The starting design was a 64-residue helical minibinder, modelled against the strands and loops of a cupin type-2 domain-containing protein from the Parcubacteria group.

The target's sequence: MYQRGFYRTMDKDQIFAEIKKEGFSPMYFSVPAGFEYPTHSHETRKLLVFLDGTMTVKVGDETFHCGPRDRILIPGNIHHSAIVGNNGCNFFWSEKI

The binder's starting sequence: GRLERIYAEVEKLPPRKRRRALRKVEFLLREYRKAVAEGYAADPERNYNEVLDLMEPVVASAKR

Predicted complex (target, then binder):
Amino acid sequence: MYQRGFYRTMDKDQIFAEIKKEGFSPMYFSVPAGFEYPTHSHETRKLLVFLDGTMTVKVGDETFHCGPRDRILIPGNIHHSAIVGNNGCNFFWSEKI
Amino acid sequence: GRLERIYAEVEKLPPRKRRRALRKVEFLLREYRKAVAEGYAADPERNYNEVLDLMEPVVASAKR
């Protein structure tokens, strides 16, 4: 599910291409500090790949403090939420059945 | 379509909650448009629907 530093040797364009090779269709977000993604669930798996800043992600009862070059793959049909860290967060978002 | 239904739900909110929900919805749309313009939306039609999916919990949480 969570893998610290999974992309640590890659830049933004390399990561974008790598996510596509994994079968996802990523989209880039640049989000300010304190932005909240309220608790929800959906059938799709959700892949988040972090470039800059931080995000705290809750998945069920577990909490993950995500930072640059980290990867988190959230299973489908599980409640999750997130809050962007104090320096904002730049990341790729994608979903897949 | 689906965006119009999201705005319709936002319009039902009390004024303070409505302003907060509108700011989030419009922010998410601006991020989508920027990603498309900069070449970082790998599948724009799919990505648009995923952005709309992000909006639904924002509106639902504002109703509470």
């Amino acid at each position: 599910m969570y893998q610290r530093g999974f992309y640590r040797t890659m830049d933004k364009d390399q990561i974008f291409a790598e996510i596509k090779k994994e079968g996802f269709s990523p989209m880039y977000f640049s989000v300010p500090a304190g932005f909240e993604y309220p608790t929800h669930s959906h059938e799709t798996r959700k892949l988040l790949v972090f470039l800059d800043g931080t995000m705290t992600v809750k998945v069920g009862d577990e909490t993950f403090h995500c930072g640059p070059r980290d990867r988190i793959l959230i299973p489908g049909n599980i409640h999750h939420s997130a809050i962007v860290g104090n320096n904002g967060c730049n990341f790729f978002w994608s979903e897949k059945i | 379509g689906r965006l119009e239904r999201i705005y319709a739900e936002v319009e039902k909110l009390p004024p303070r909650k409505r302003r907060r929900a509108l700011r989030k919805v419009e922010f998410l749309l601006r991020e989508y448009r920027k990603a498309v313009a900069e070449g970082y939306a790998a599948d724009p039609e799919r990505n648009y629907n995923e952005v709309l999916d992000l909006m639904e919990p924002v509106v639902a949480s504002a109703k509470r």

Binder helix 2 lay along target residues M27 to E36, the following loop made backbone hydrogen bonds to target P26 and Y28, and helix 3 ran past target E95 and W93 toward P38 and H40. Every structure and change in binding you will hear about was computed, and none was measured. Each step mutated the best design so far, which I will call the parent.

In step one, the binder took on E31L, R46M and N47Q, and predicted binding barely changed. Binder positions 31 and 46 gave up hydrogen bonds to the backbone of target S30 and E95, while Q47 added one to P26 and helix 3 gained contact with target Y37. Gains and losses may have cancelled.

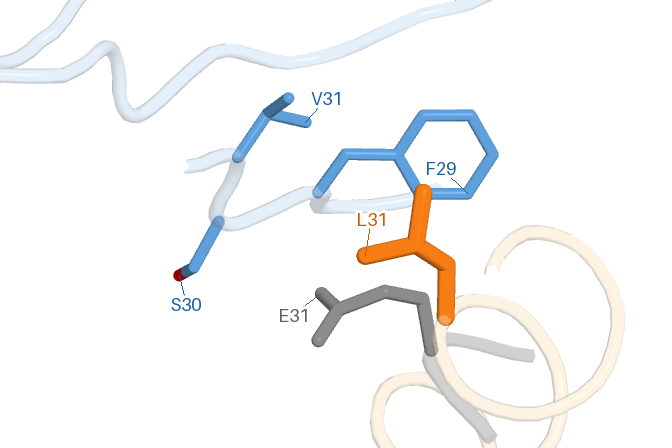
E31L beside target F29, S30 and V31, with the old side chain gray, the new one orange and the target blue. Each close-up shows one of several predicted models, with close polar atoms joined by dashes; the text goes by what most predictions agree on, which may be fewer bonds.

Step two gave the mutant E31Q, N47Q; its predicted binding was diminished. Binder Q31 kept the glutamate's contacts with target F29 and S30, Q47 again reached the backbone of P26, and binder R46 gained a hydrogen bond to S25. These contacts did not explain the decline.

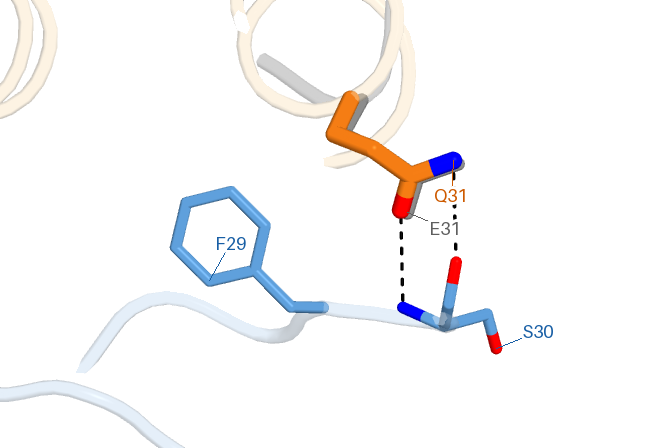
E31Q beside target F29 and S30.

With L28F, E31M and N47K introduced in step three, computed affinity fell sharply. The binder could no longer be placed reliably. In the parent, E31 and N47 had hydrogen-bonded to the target backbone at S30 and S25, and replacing both may have loosened its footing.

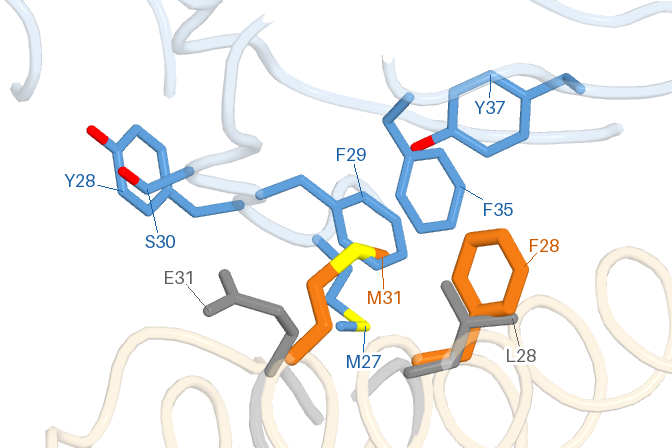
E31M and L28F laid onto the parent's pose, near target F29, S30, F35 and Y37.

When the binder took on L28F, Y40I and V58I in step four, expected binding stayed about the same. Binder F28 filled out against target F29, F35 and Y37, and I58 also reached Y37. Binder I40 kept the backbone bond to target Y28 but lost the tyrosine's contacts with K12, D13, F16 and F92, perhaps offsetting the new packing.

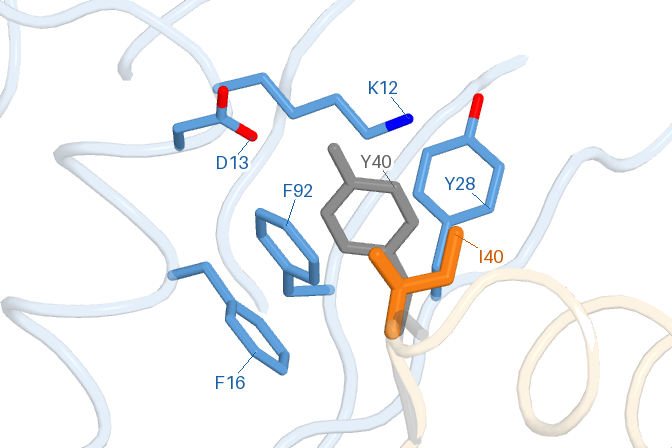
Y40I among target K12, D13, F16, Y28 and F92.

Step five gave the mutant Y40V, A41R, A42V; modelled binding was greatly diminished, and no dependable pose emerged. The parent's A42 had nestled among target F16, K20, S25 and P26. Valine branches close to the backbone and may have fitted poorly there, although its neighbours changed too.

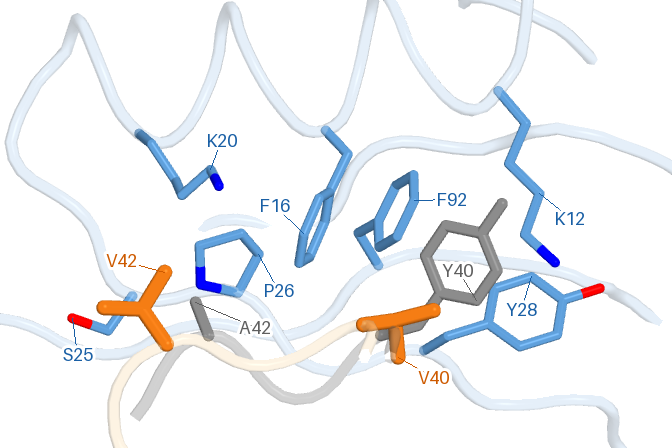
Y40V and A42V laid onto the parent's pose, near target F16, K20, P26 and Y28.

With A42E and L54F introduced in step six, predicted affinity held steady. Binder E42 kept the alanine's contacts and added a salt bridge to target K20, so a longer side chain could fit. Binder F54 traded target F29 for P38 and H40, while binder Y32 and A35 eased off target M27, possibly cancelling any benefit.

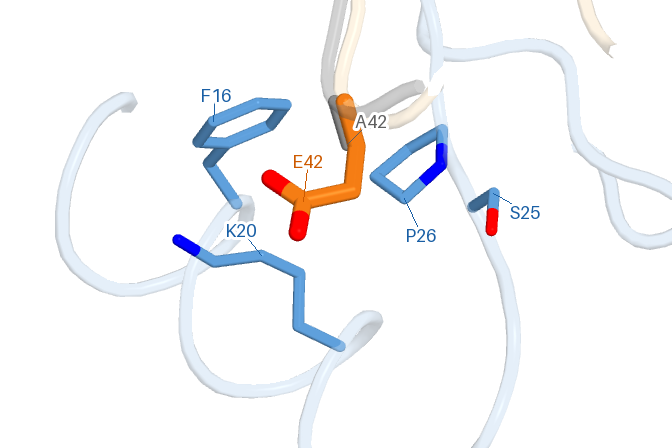
A42E among target F16, K20, S25 and P26.

Taking on A35V, A42P and D43F in step seven brought a large predicted loss of binding, and left the binder's placement uncertain. Proline lacks an amide hydrogen and restricts the backbone, so it plausibly upset the loop's pairing with target P26, though the other mutations could have contributed.

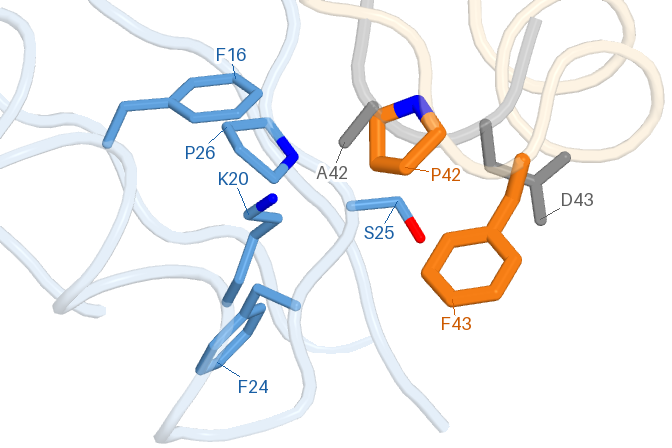
A42P and D43F near target F16, K20, F24, S25 and P26.

Step eight gave the mutant Y40W, D53Q; computed binding was preserved. Binder W40 covered the same patch as the tyrosine, without its hydrogen bond to target D13. Binder Q53 removed a negative charge near target E95 but only grazed that residue. A small loss may have balanced a small relief.

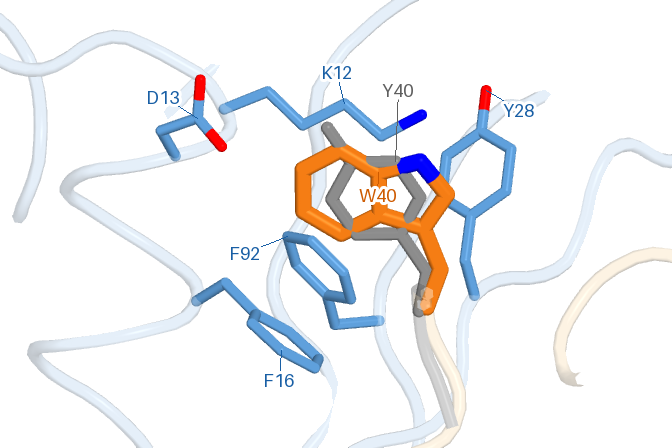
Y40W among target K12, D13, F16, Y28 and F92.

With Y32E, A42S and S61I introduced in step nine, expected affinity fell. Binder E32 and I61 still met target M27 and P38, respectively. Binder S42 added a hydrogen bond to target P26 but lost S25, and binder E31 stopped packing against S30. Putting a charge against the nonpolar M27 may also have been costly.

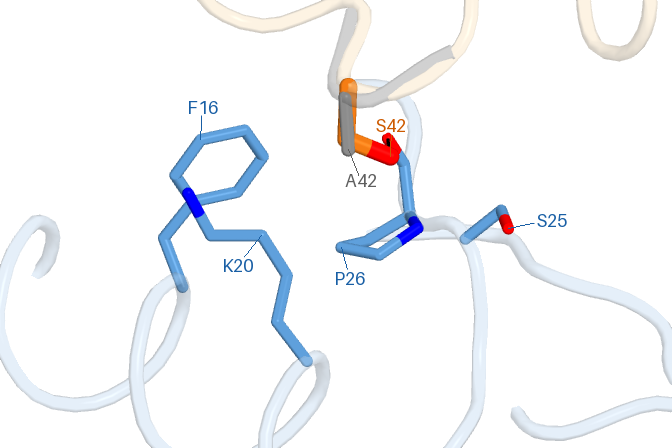
A42S among target F16, K20, S25 and P26.

In step ten, the binder took on A41T, A42D and E56D, and the prediction was weaker binding. Binder T41 remained peripheral and D56 had no lasting partner. Binder D42 hydrogen-bonded to target S25 but lost F16 and, unlike the longer glutamate, made no salt bridge with K20. Helix 2 also lost its packing against target M27.

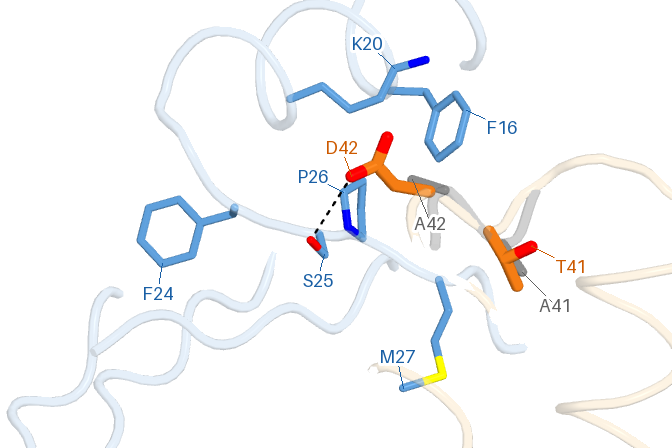
A42D and A41T near target F16, K20, S25, P26 and M27.

Step eleven gave the mutant A35G, A42L, R46Y; predicted binding was severely diminished. With no trustworthy pose, the reasons were conjecture: glycine could have destabilized helix 2, leucine could have crowded the loop, and tyrosine could have forfeited the arginine's bond to the backbone of target E95.

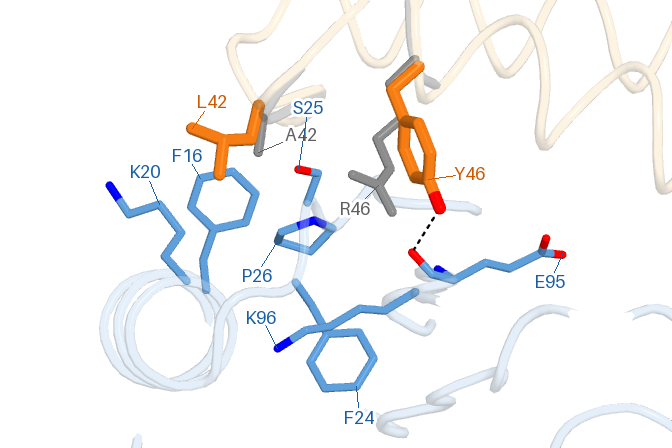
A42L and R46Y near target F16, K20, S25, P26 and E95.

With D53Y and L54V introduced in step twelve, computed affinity rose. Binder D53 had sat near the like-charged target E95; Y53 instead rested against H42 and hydrogen-bonded to the backbone of S41. The smaller V54 kept target W93 but released F29 and Y37, while binder V51 picked up F29 and helix 2 eased off M27. Removing the charge had brought no net gain in step eight, so the tyrosine's new contacts may have mattered, although the valine's share could not be separated. Both mutations were carried into the new parent.

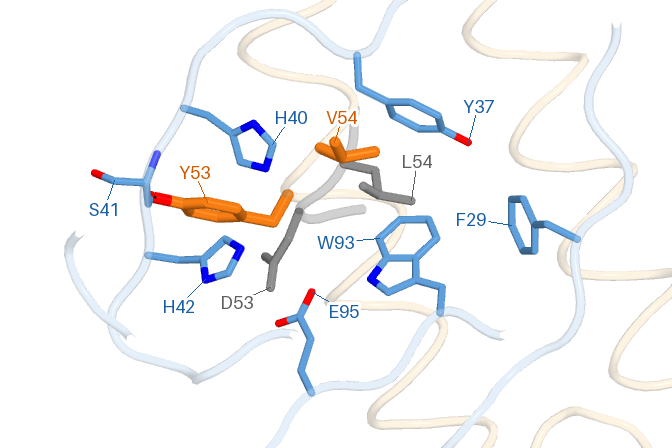
L54V and D53Y near target Y37, S41, H42, W93 and E95.

When that parent took on D43V and E50Q in step thirteen, the result was a large loss of modelled binding. Binder V43 leaned on target S25, and Q50 touched M27, W93 and E95 without the charge repulsion. However, binder Y53 lost its bond to target S41, and V51 left F29, suggesting that helix 3 was seated less well.

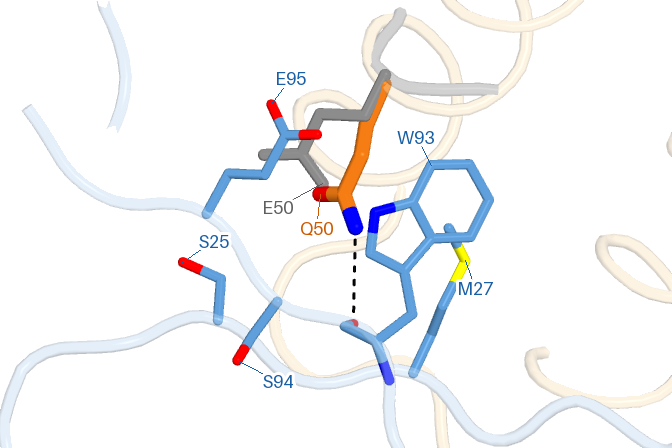
E50Q near target M27, W93 and E95.

Step fourteen gave the mutant K34Y, N47F, V54L; expected binding was much diminished, with no convincing bound arrangement. Leucine had fitted at binder position 54 before, so a likelier suspect was F47, whose ring could not replace the asparagine's hydrogen bond to target S25.

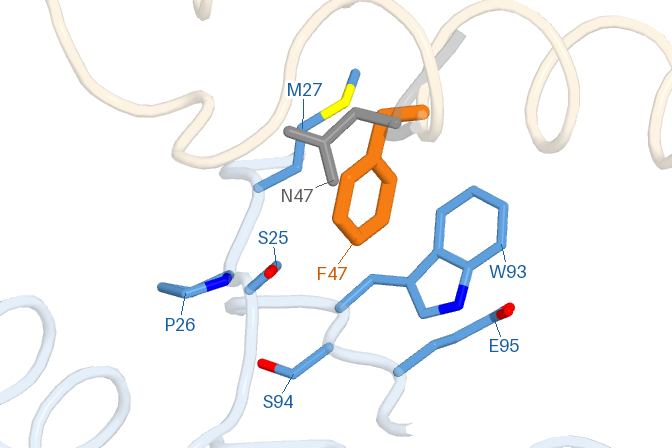
N47F near target S25, P26, M27 and W93.

With Y32A and A35K introduced in step fifteen, predicted affinity fell steeply, and the pose was unresolved. Both binder positions had only brushed the target around M27, so lost contacts explained little. The lysine may have lacked room, or the tyrosine may have supported the binder's own fold.

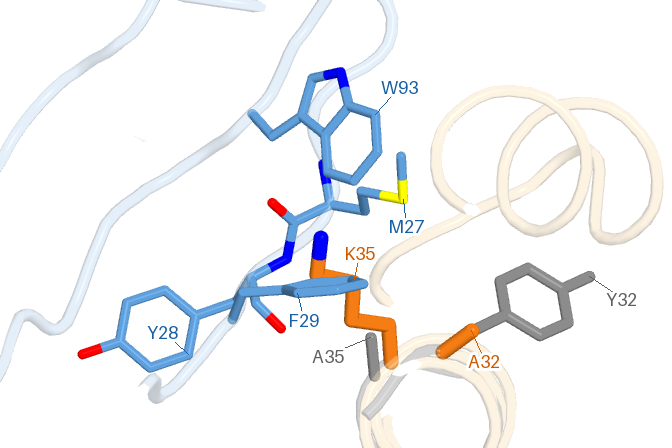
A35K and Y32A laid onto the parent's pose, near target M27, Y28 and F29.

In step sixteen, the binder took on P57A, V58I and S61R, and predicted binding improved. Binder A57 still met target H40, and I58 and R61 still met P38, but the arginine added a salt bridge to target E36. Binder Y53 gained packing against H40 and S41, and V54 reached Y37, though V51 left F29. The charge pair may have helped, as may relieving helix 3 of a proline. All three mutations passed into the new parent.

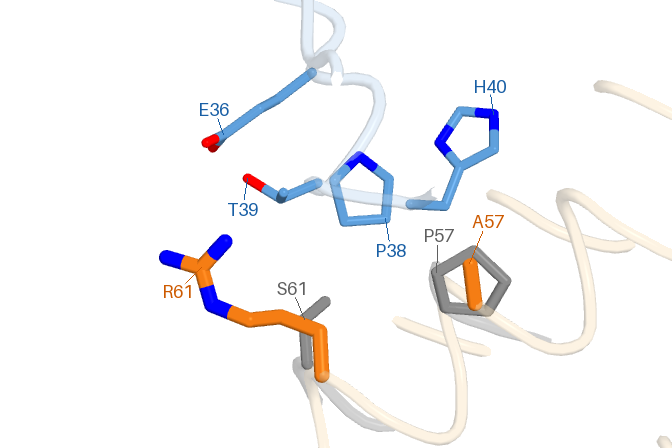
P57A and S61R near target E36, P38 and H40.

Step seventeen gave the mutant A41Y, A42Q, E50H; computed binding was greatly diminished. The binder shifted, with H50 meeting target F29, Y37 and W93, Y41 touching M27, and binder E38 pairing with target K12. But binder Q42 lost F16 and the backbone bond to P26, while binder K24 left F35 and F27 left V31 and P32. The new contacts apparently could not repay those losses.

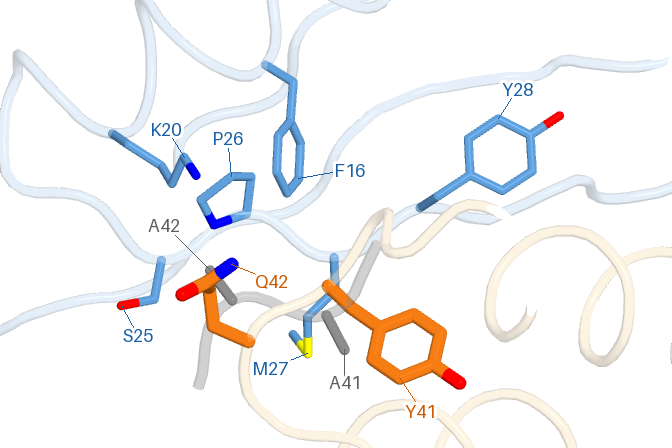
A42Q and A41Y near target F16, K20, S25, P26 and M27.

The best design overall was therefore the one from step sixteen. It carried D53Y, L54V, P57A, V58I and S61R, and was predicted to bind far better than the start, with a confidently modelled interface.

Its sequence: GRLERIYAEVEKLPPRKRRRALRKVEFLLREYRKAVAEGYAADPERNYNEVLYVMEAIVARAKR

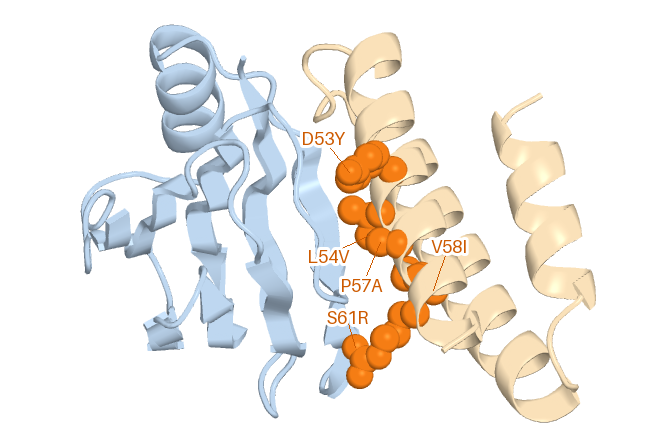
The final complex, with the target pale blue, the binder pale orange and the side chains that differ from the start as orange spheres.

So what did this target want from a binder? On helix 3, the predictions favored a combination: a hydrogen-bonding aromatic at 53 against target H40 to H42, a compact nonpolar residue at 54 against Y37 and W93, alanine at 57, a nonpolar residue at 58 against P38, and a positive charge at 61 facing E36.

The rest of the favored interface was inherited. Binder K24, F27 and L28 covered the patch around target F35, V51 lay against M27 and W93, and polar E31 and N47 bonded to the target backbone. The loop paired with target Y28 and P26, with a large aromatic at binder position 40 giving the broadest packing and alanine fitting at 42, where only glutamate appeared in a variant that held level.

As for what to avoid, the predictions went against variants with the other residues tried at binder position 42, with lysine or phenylalanine at 47, or with A35 or E50 replaced, even though E50 sat beside a like charge. Those mutations always came with others, so each remained a caution rather than a rule. Overall, the predictions favored keeping the loop's backbone bonds intact while extending helix 3's reach across target E36 to H42.